Biochemist: The target is a DUF3052 domain-containing protein from Methanomassiliicoccales: MARIGSKKSLVAKLGIKEGQRIRIINAPSKYDMALGRLPKNVVEAGNGDSELDFIQLFTSSEDELRKEFPKLMRTLKKDGIIWISYPRTSSKIDSDLTGVMVREVGTGHGMAEVKISSLDEDWAGIKFVNKKKELD

The starting nanobody, numbered sequentially, is: EVQLVESGGGLVQAGGSLRLFCAASGFTVSSYAMAWLRQAPGKRREWVALILVRGITKYADSVKDRFTISRDNAKNTVSLQMNSLKPEDTAIYFCAREKIGYFDLWGQGTQVTVSS

Predicted starting complex, target first:
């Protein structure tokens, strides 16, 4: 029985929508169960695909984040979303990242952070979108 | 009531050293990522040093190898050792606590002035 008036699904919280081309990278082993069923006509893209609507990268490494972020931007549609998911300070996952560093990397590449959220006990995430595509 | 209070600022000659202290009350510093930030005249406030819960430290490129952030869990303090100071380091220095990508608690700041 679904909980009435309690909370959004993880899919809705992330902003995954019907018909999107998505890519989820380095997700923890239980993540598929947490996502549940994806919306109708969502396509999970492979490495090398471009024109993506939604990308989520799980990372605990500053070096990995700095290397990967611009590569992800090149595969993303102008109106697409990047989520960077990183270990919370309360998590036992080893990490040299904090949310402040993640925010700095994304904004340093010209994207705007639009949401910062806890995803579960171990992971938080920051949602980034492109600034310039809508102002020009 | 949660609070951060900085101390140790002052006037120092270029090439000199200074140590800043940040005393926390109402929470345990070792349970959070803690930071030192600075704001130079006419500039945006920017972090210069971070210490993560597990003790990993990170530094802005402009202060790397000259500044050292540390934590004293017994005294519930965070400190910043600043060596080889330059006039460019002149700023108000703030201690801050990070919570999910934002600094949610700040000290009132301490002035550091480096004369040439």
């Amino acid at each position: 029985m679904a909980r009435i008036g309690s909370k959004k699904s993880l899919v809705a919280k992330l902003g995954i929508k019907e018909g999107q081309r998505i890519r989820i990278i380095n997700a923890p082993s239980k993540y598929d169960m947490a996502l549940g069923r994806l919306p109708k006509n969502v396509v999970e893209a492979g490495n090398g695909d471009s024109e993506l609507d939604f990308i989520q990268l799980f990372t605990s490494s500053e070096d990995e984040l700095r290397k990967e972020f611009p590569k992800l931007m090149r595969t993303l549609k102008k109106d697409g979303i990047i989520w960077i998911s990183y270990p919370r300070t309360s998590s036992k996952i080893d990490s040299d990242l904090t949310g402040v560093m993640v925010r700095e990397v994304g904004t340093g590449h010209g994207m705007a952070e639009v949401k910062i959220s806890s995803l579960d006990e171990d992971w938080a995430g920051i949602k980034f979108v492109n600034k310039k595509k809508e102002l020009d | 009531e949660v609070q951060l209070v900085e101390s140790g600022g002052g006037l120092v000659q270029a090439g000199g050293s200074l140590r800043l202290f940040c005393a926390a009350s109402g929470f345990t510093v070792s349970s959070y990522a803690m930071a030192w930030l600075r704001q130079a005249p006419g500039k945006r406030r920017e972090w210069v040093a971070l210490i993560l819960v597990r003790g990993i430290t990170k530094y802005a490129d402009s202060v790397k190898d000259r500044f050292t952030i540390s934590r004293d869990n017994a005294k519930n303090t965070v400190s910043l050792q600043m060596n080889s100071l330059k006039p460019e380091d002149t700023a108000i220095y703030f201690c801050a606590r990070e919570k999910i990508g934002y600094f949610d608690l700040w000290g009132q700041g301490t002035q550091v002035t480096v004369s040439s």

Structural biologist: Every structure and outcome here is computed, with binding judged from predicted interface quality and never measured.

Biochemist: Which way does predicted affinity move with the binder's Glu98 to Arg?

Structural biologist: Sharply downward. This CDR3 glutamate hydrogen-bonds to the target's Thr98 and the backbone of Gly99 and Val100, where a helix begins. The mutant cannot be placed reliably. Exposed backbone amides there would suit a carboxylate and disfavor arginine.

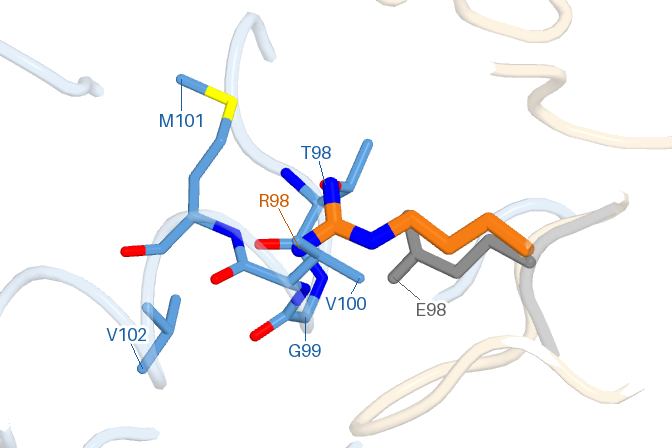
Glu98 to Arg, overlaid on the parent's pose near target Thr98, Gly99 and Val100, with the old side chain gray, the new orange and the target blue. Each close-up shows one of several predicted models, with close polar atoms joined by dashes; the text follows the consensus of the predictions, so the two can differ.

Biochemist: Would Lys58 to Gly give a stronger or weaker predicted binder?

Structural biologist: Much weaker. In CDR2, Lys58 forms salt bridges with the target's Glu62 and Asp96 and rests against Met101. Glycine offers neither charge nor reach, which probably explains why no dependable pose emerges.

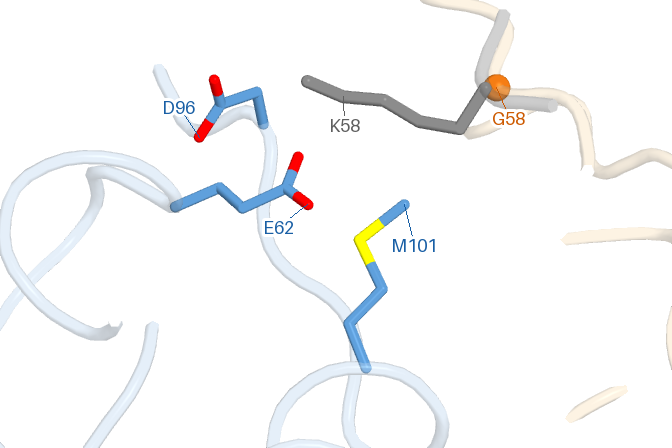
Lys58 to Gly, with target Glu62, Asp96 and Met101.

Biochemist: Does Ile56 to Arg improve modelled binding?

Structural biologist: No, it worsens it. This CDR2 isoleucine lies against the target's Asp96, and the mutant's placement is uncertain. A neighboring acid evidently does not guarantee a welcome for arginine; compact packing may matter more.

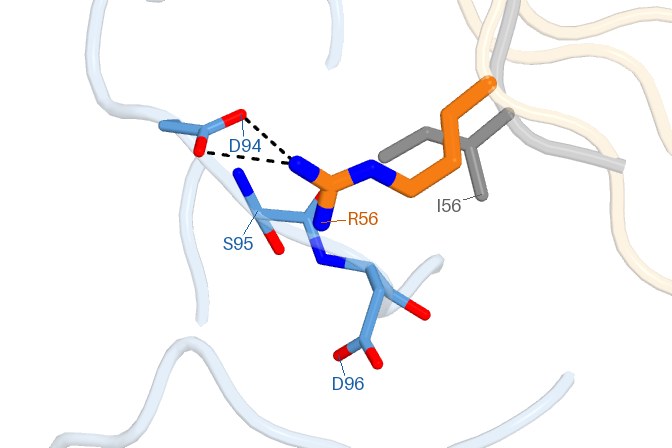
Ile56 to Arg, with target Asp94, Ser95 and Asp96.

Biochemist: Would Gly101 to Ala hurt the predicted grip?

Structural biologist: No, it would improve it. This CDR3 position keeps its backbone hydrogen bond to the target's Arg103, and the new methyl meets Gly99. It plausibly fills a small gap and steadies the loop. This mutant becomes the parent.

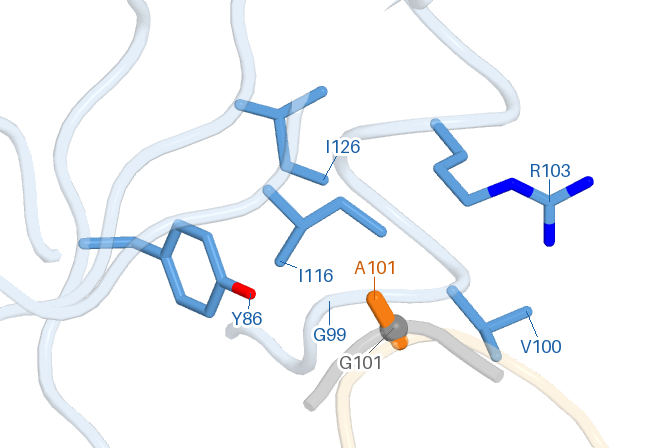
Gly101 to Ala, with target Gly99 and Arg103.

Biochemist: On that parent, where does Glu98 to Arg send predicted affinity?

Structural biologist: Far downward again, with no trustworthy pose. The glutamate still bonds to the target's Thr98 and helix backbone, and Ala101 apparently cannot compensate for replacing it.

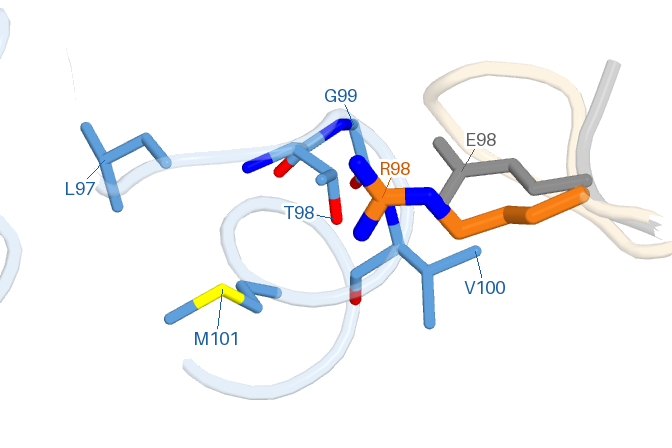
Glu98 to Arg, overlaid on the parent's pose near target Thr98, Gly99 and Val100.

Biochemist: With Arg54 to Lys, would you expect a stronger or weaker binder?

Structural biologist: Stronger, so we carry it forward. This CDR2 position trades a salt bridge with the target's Asp94 for a hydrogen bond to the Ser91 backbone. Lysine's compact charged tip may fit that loop better, though the contacts alone don't explain the gain.

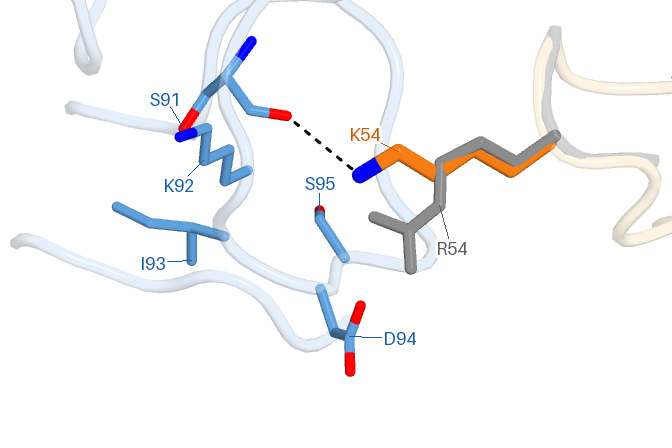
Arg54 to Lys, with target Ser91 and Asp94.

Biochemist: Does Lys54 to Met help predicted binding?

Structural biologist: No, it falls steeply, and the pose becomes uncertain. Methionine is similarly long and flexible but cannot donate the hydrogen bond to the target's Ser91 backbone. That suggests the charged tip matters.

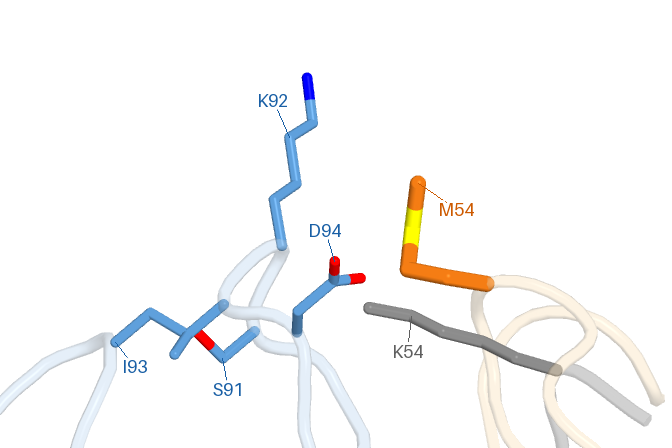
Lys54 to Met, with target Ser91 and Ile93.

Biochemist: Would Ile100 to Trp weaken the modelled hold?

Structural biologist: No, it should stay about level. This CDR3 isoleucine only grazes the target's Tyr86, Gly99 and Ile116, while tryptophan leans on Ser118. The position seems to tolerate bulk without rewarding it, so the parent keeps isoleucine.

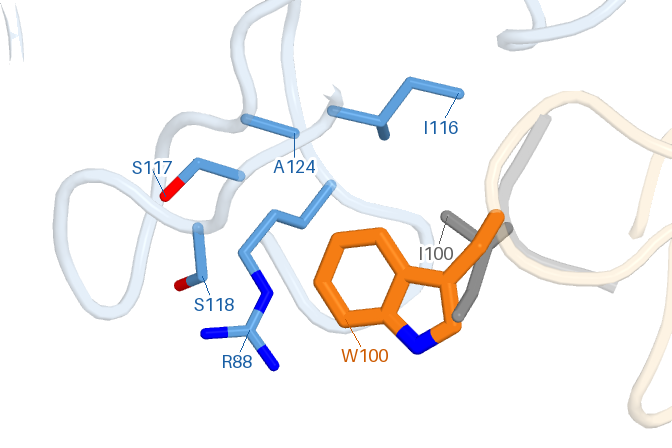
Ile100 to Trp, with target Ile116 and Ser118.

Biochemist: Which way does computed affinity go with Ala33 to Gln plus Leu50 to Tyr?

Structural biologist: Upward. In CDR1, Gln33 packs against the target's Thr98, which alanine hardly reached. In CDR2, Tyr50 keeps leucine's contact with target Met101 and adds packing and a hydrogen bond to Thr98. The binder's framework Trp47 now meets Met101 too, although its Glu98 packs less against Thr98. Longer, polar side chains plausibly enclose that threonine better, but neither change can be credited alone. Both enter the parent.

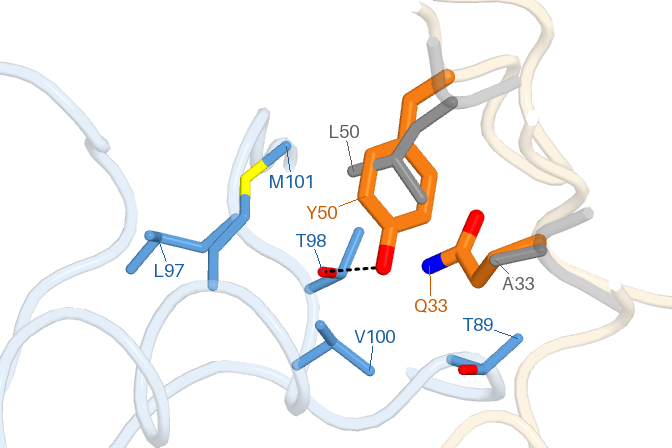
Ala33 to Gln and Leu50 to Tyr, with target Thr98 and Met101.

Biochemist: Is the Leu52 to Gln mutant predicted to be stronger or weaker?

Structural biologist: Much weaker. This CDR2 leucine covers the target's Asp96 and Thr98; glutamine retains only Thr98. The binder's Tyr50 also loses its hydrogen bond, and Trp47 lets go of target Met101 and Glu104. Leucine's nonpolar shape may help seat its neighbors.

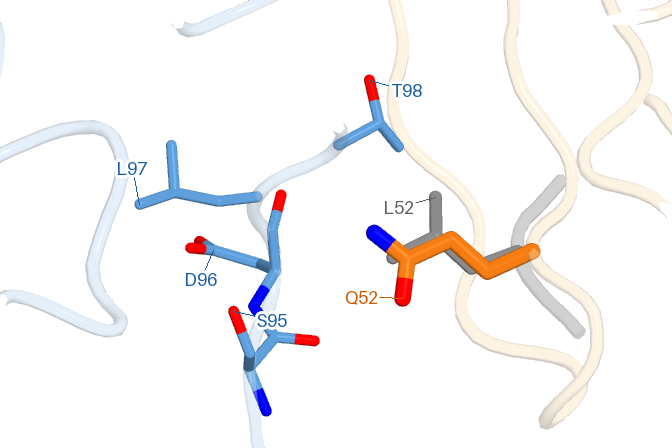
Leu52 to Gln, with target Asp96 and Thr98.

Biochemist: Does Ile56 to Val with Lys58 to His raise predicted binding?

Structural biologist: No, it lowers it. Val56 still touches the target's Asp96. His58 keeps the packing and hydrogen-bonds to target Glu62 and the Asp96 backbone, but the salt bridges disappear. Losing charge between those acids is a likely cause, though valine may contribute.

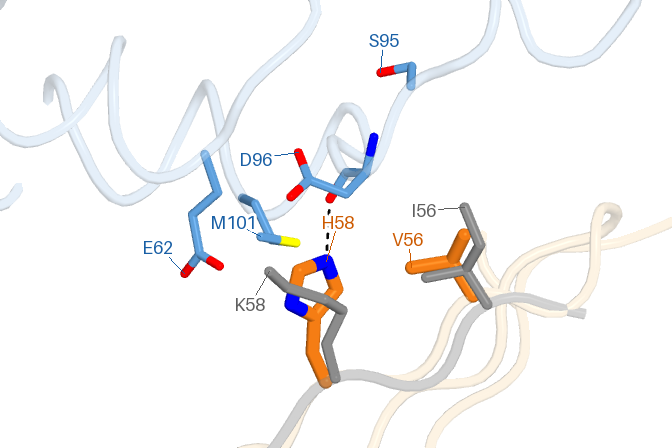
Ile56 to Val and Lys58 to His, with target Glu62, Asp96 and Met101.

Biochemist: Would Tyr102 to Gln loosen the predicted grip?

Structural biologist: Yes. This CDR3 tyrosine lies against the target's Arg103 and Ile116 and hydrogen-bonds to Glu113. Glutamine merely brushes target Val100 and Arg103, presumably lacking the ring's breadth and reach.

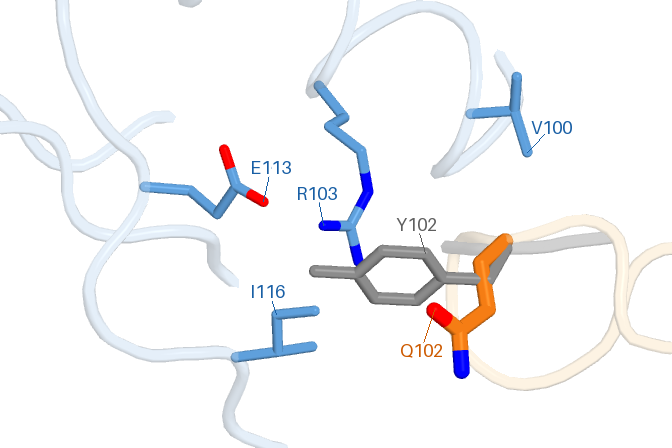
Tyr102 to Gln, with target Arg103, Glu113 and Ile116.

Biochemist: How does modelled affinity move with Lys54 to His plus Ala101 to Tyr?

Structural biologist: A long way down. The parent's lysine bonds to the backbone of the target's Ser91 and Ile93, whereas histidine only skims that loop. Tyr101 gains packing on target Arg103, Glu113, Ile116 and Ile126. However, the binder's Glu98 loses its bond to Gly99, and Tyr102 loses Arg103 and Glu113. Crowding is plausible, but either change could be responsible.

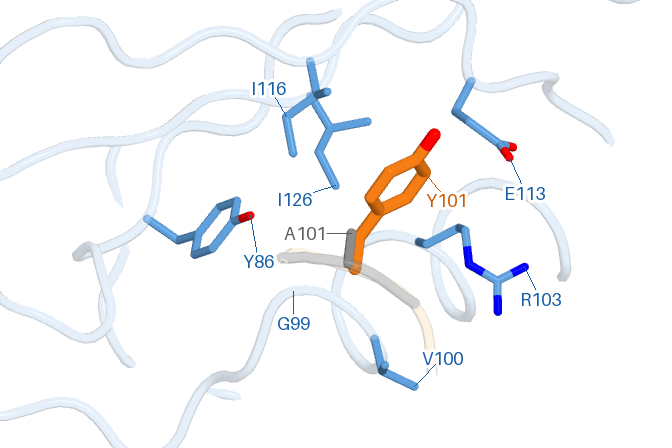
Ala101 to Tyr, with target Gly99, Arg103, Glu113, Ile116 and Ile126.

Biochemist: Would Ile56 to Val with Phe103 to Trp be stronger or weaker in the predictions?

Structural biologist: Far weaker. Val56 now scarcely reaches the target's Asp96. In CDR3, Trp103 touches target Val100 as phenylalanine did, but the binder's Trp47 loses Met101 and Glu104. The larger ring may shift the binder, although its effect cannot be separated from valine's.

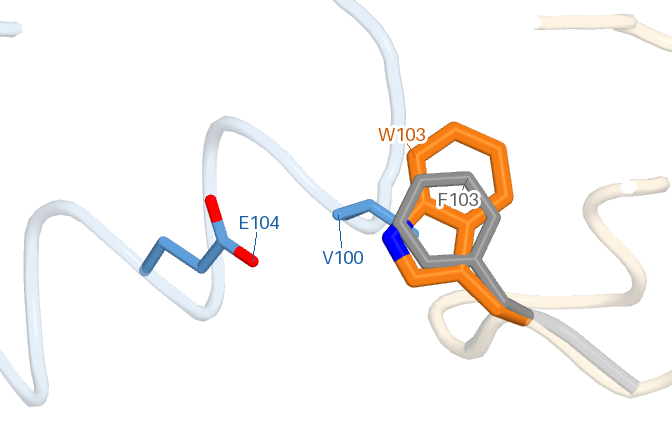
Phe103 to Trp, with target Val100 and Glu104.

Biochemist: Does returning Ala101 to Gly improve predicted binding?

Structural biologist: No, it drops greatly. The backbone bond to the target's Arg103 survives, but the packing on Gly99 goes. That is a large effect for a methyl, so added loop flexibility may contribute.

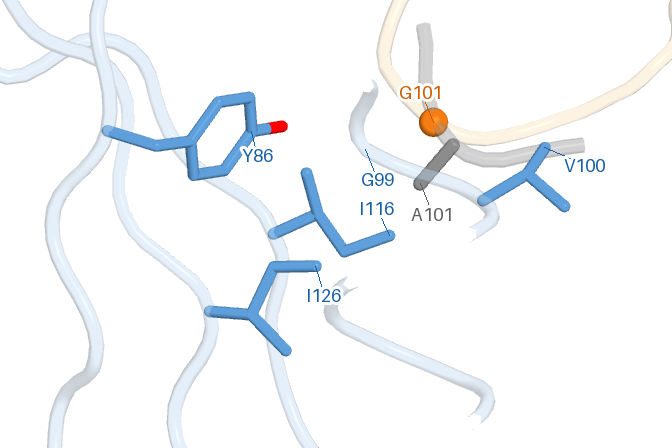
Ala101 to Gly, with target Gly99 and Val100.

Biochemist: Would Glu98 to Ser with Phe103 to Val hurt the computed hold?

Structural biologist: Yes, badly, leaving no reliable pose. Serine lacks the charge and length that glutamate brings to the target's Thr98 and Gly99, and valine offers less surface to target Val100. Either loss might account for it.

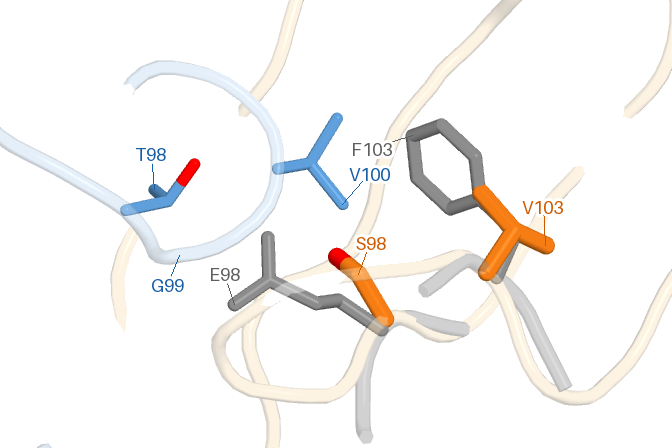
Glu98 to Ser and Phe103 to Val, overlaid on the parent's pose near target Thr98, Gly99 and Val100.

Biochemist: Where does predicted affinity go with Leu52 to Lys plus Glu98 to Thr?

Structural biologist: Steeply downward, and the mutant cannot be placed with confidence. Lysine puts charge where leucine covered the target's Asp96 and Thr98, while threonine is probably too short to replace glutamate's hydrogen bonds. Their separate effects are unknown.

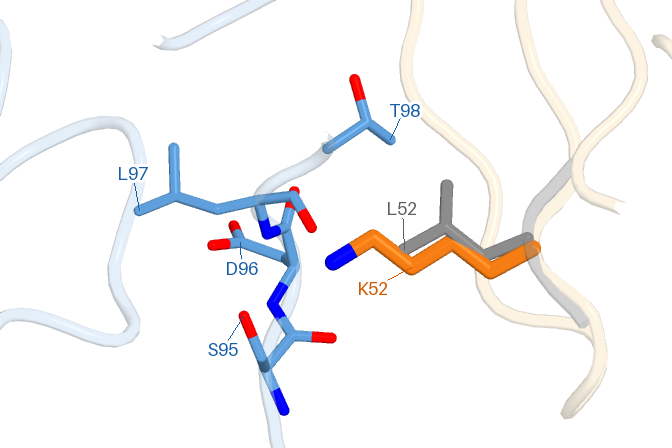
Leu52 to Lys, overlaid on the parent's pose near target Asp96 and Thr98.

Biochemist: Would Ala101 to Gln make a stronger or weaker modelled binder?

Structural biologist: Much weaker. Glutamine adds packing on the target's Arg103 and Ile116 but loses the backbone bond to Arg103. The binder's Tyr102 gains a bond to Arg103 yet leaves Ile116, and Glu98 loses its bond to target Gly99. As with tyrosine here, extra bulk seems to disturb the neighbors.

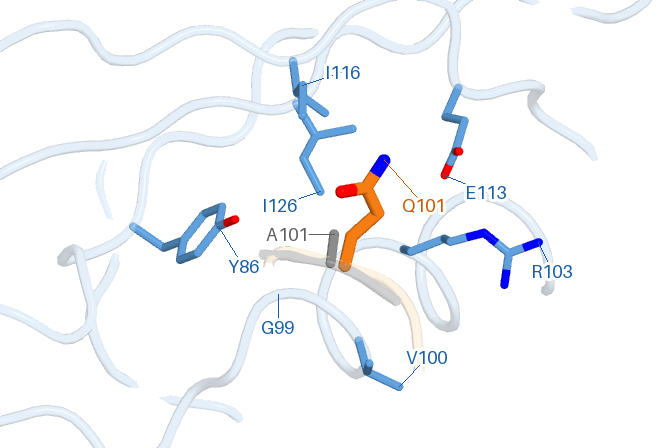
Ala101 to Gln, with target Gly99, Arg103 and Ile116.

Biochemist: Which design is best overall?

Structural biologist: The parent carrying Gln33, Tyr50, Lys54 and Ala101, predicted to bind far better than the start, with a confidently modelled interface: EVQLVESGGGLVQAGGSLRLFCAASGFTVSSYQMAWLRQAPGKRREWVAYILVKGITKYADSVKDRFTISRDNAKNTVSLQMNSLKPEDTAIYFCAREKIAYFDLWGQGTQVTVSS

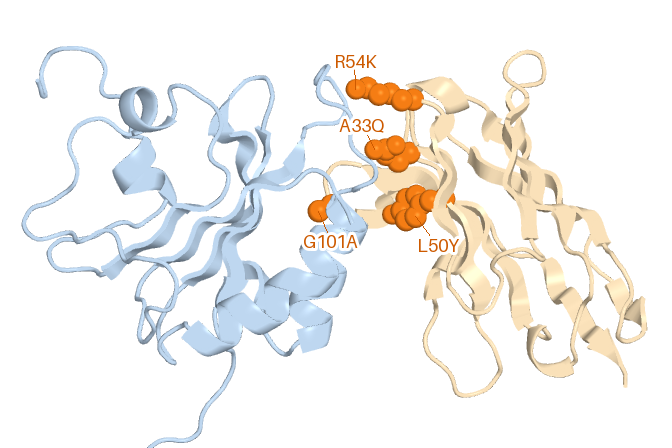
The final complex, with the target pale blue, the binder pale orange and the changed side chains as orange spheres.

Biochemist: What does this target want from a binder?

Structural biologist: The predictions favor complementary charges at specific places: the binder's Glu98 at the helix start beside target Thr98, Lys58 between target Glu62 and Asp96, and Lys54 toward the Ser91 loop backbone.

Around those, they favor close packing. The binder's Leu52 and Ile56 cover target Asp96, while Gln33 and Tyr50, tested only together, surround Thr98. Its small Ala101 fits against target Gly99, and aromatic Tyr102 spans Arg103 and Ile116. The binder's Phe103 and Trp47 also touch the helix, though their individual contributions are untested.

In the binder, the predictions argue against removing those charges, putting polar side chains at 52 or arginine at 56, and giving 101 either glycine or a bulky side chain. Extra contacts appear to be a poor trade when they displace the ones already holding the interface.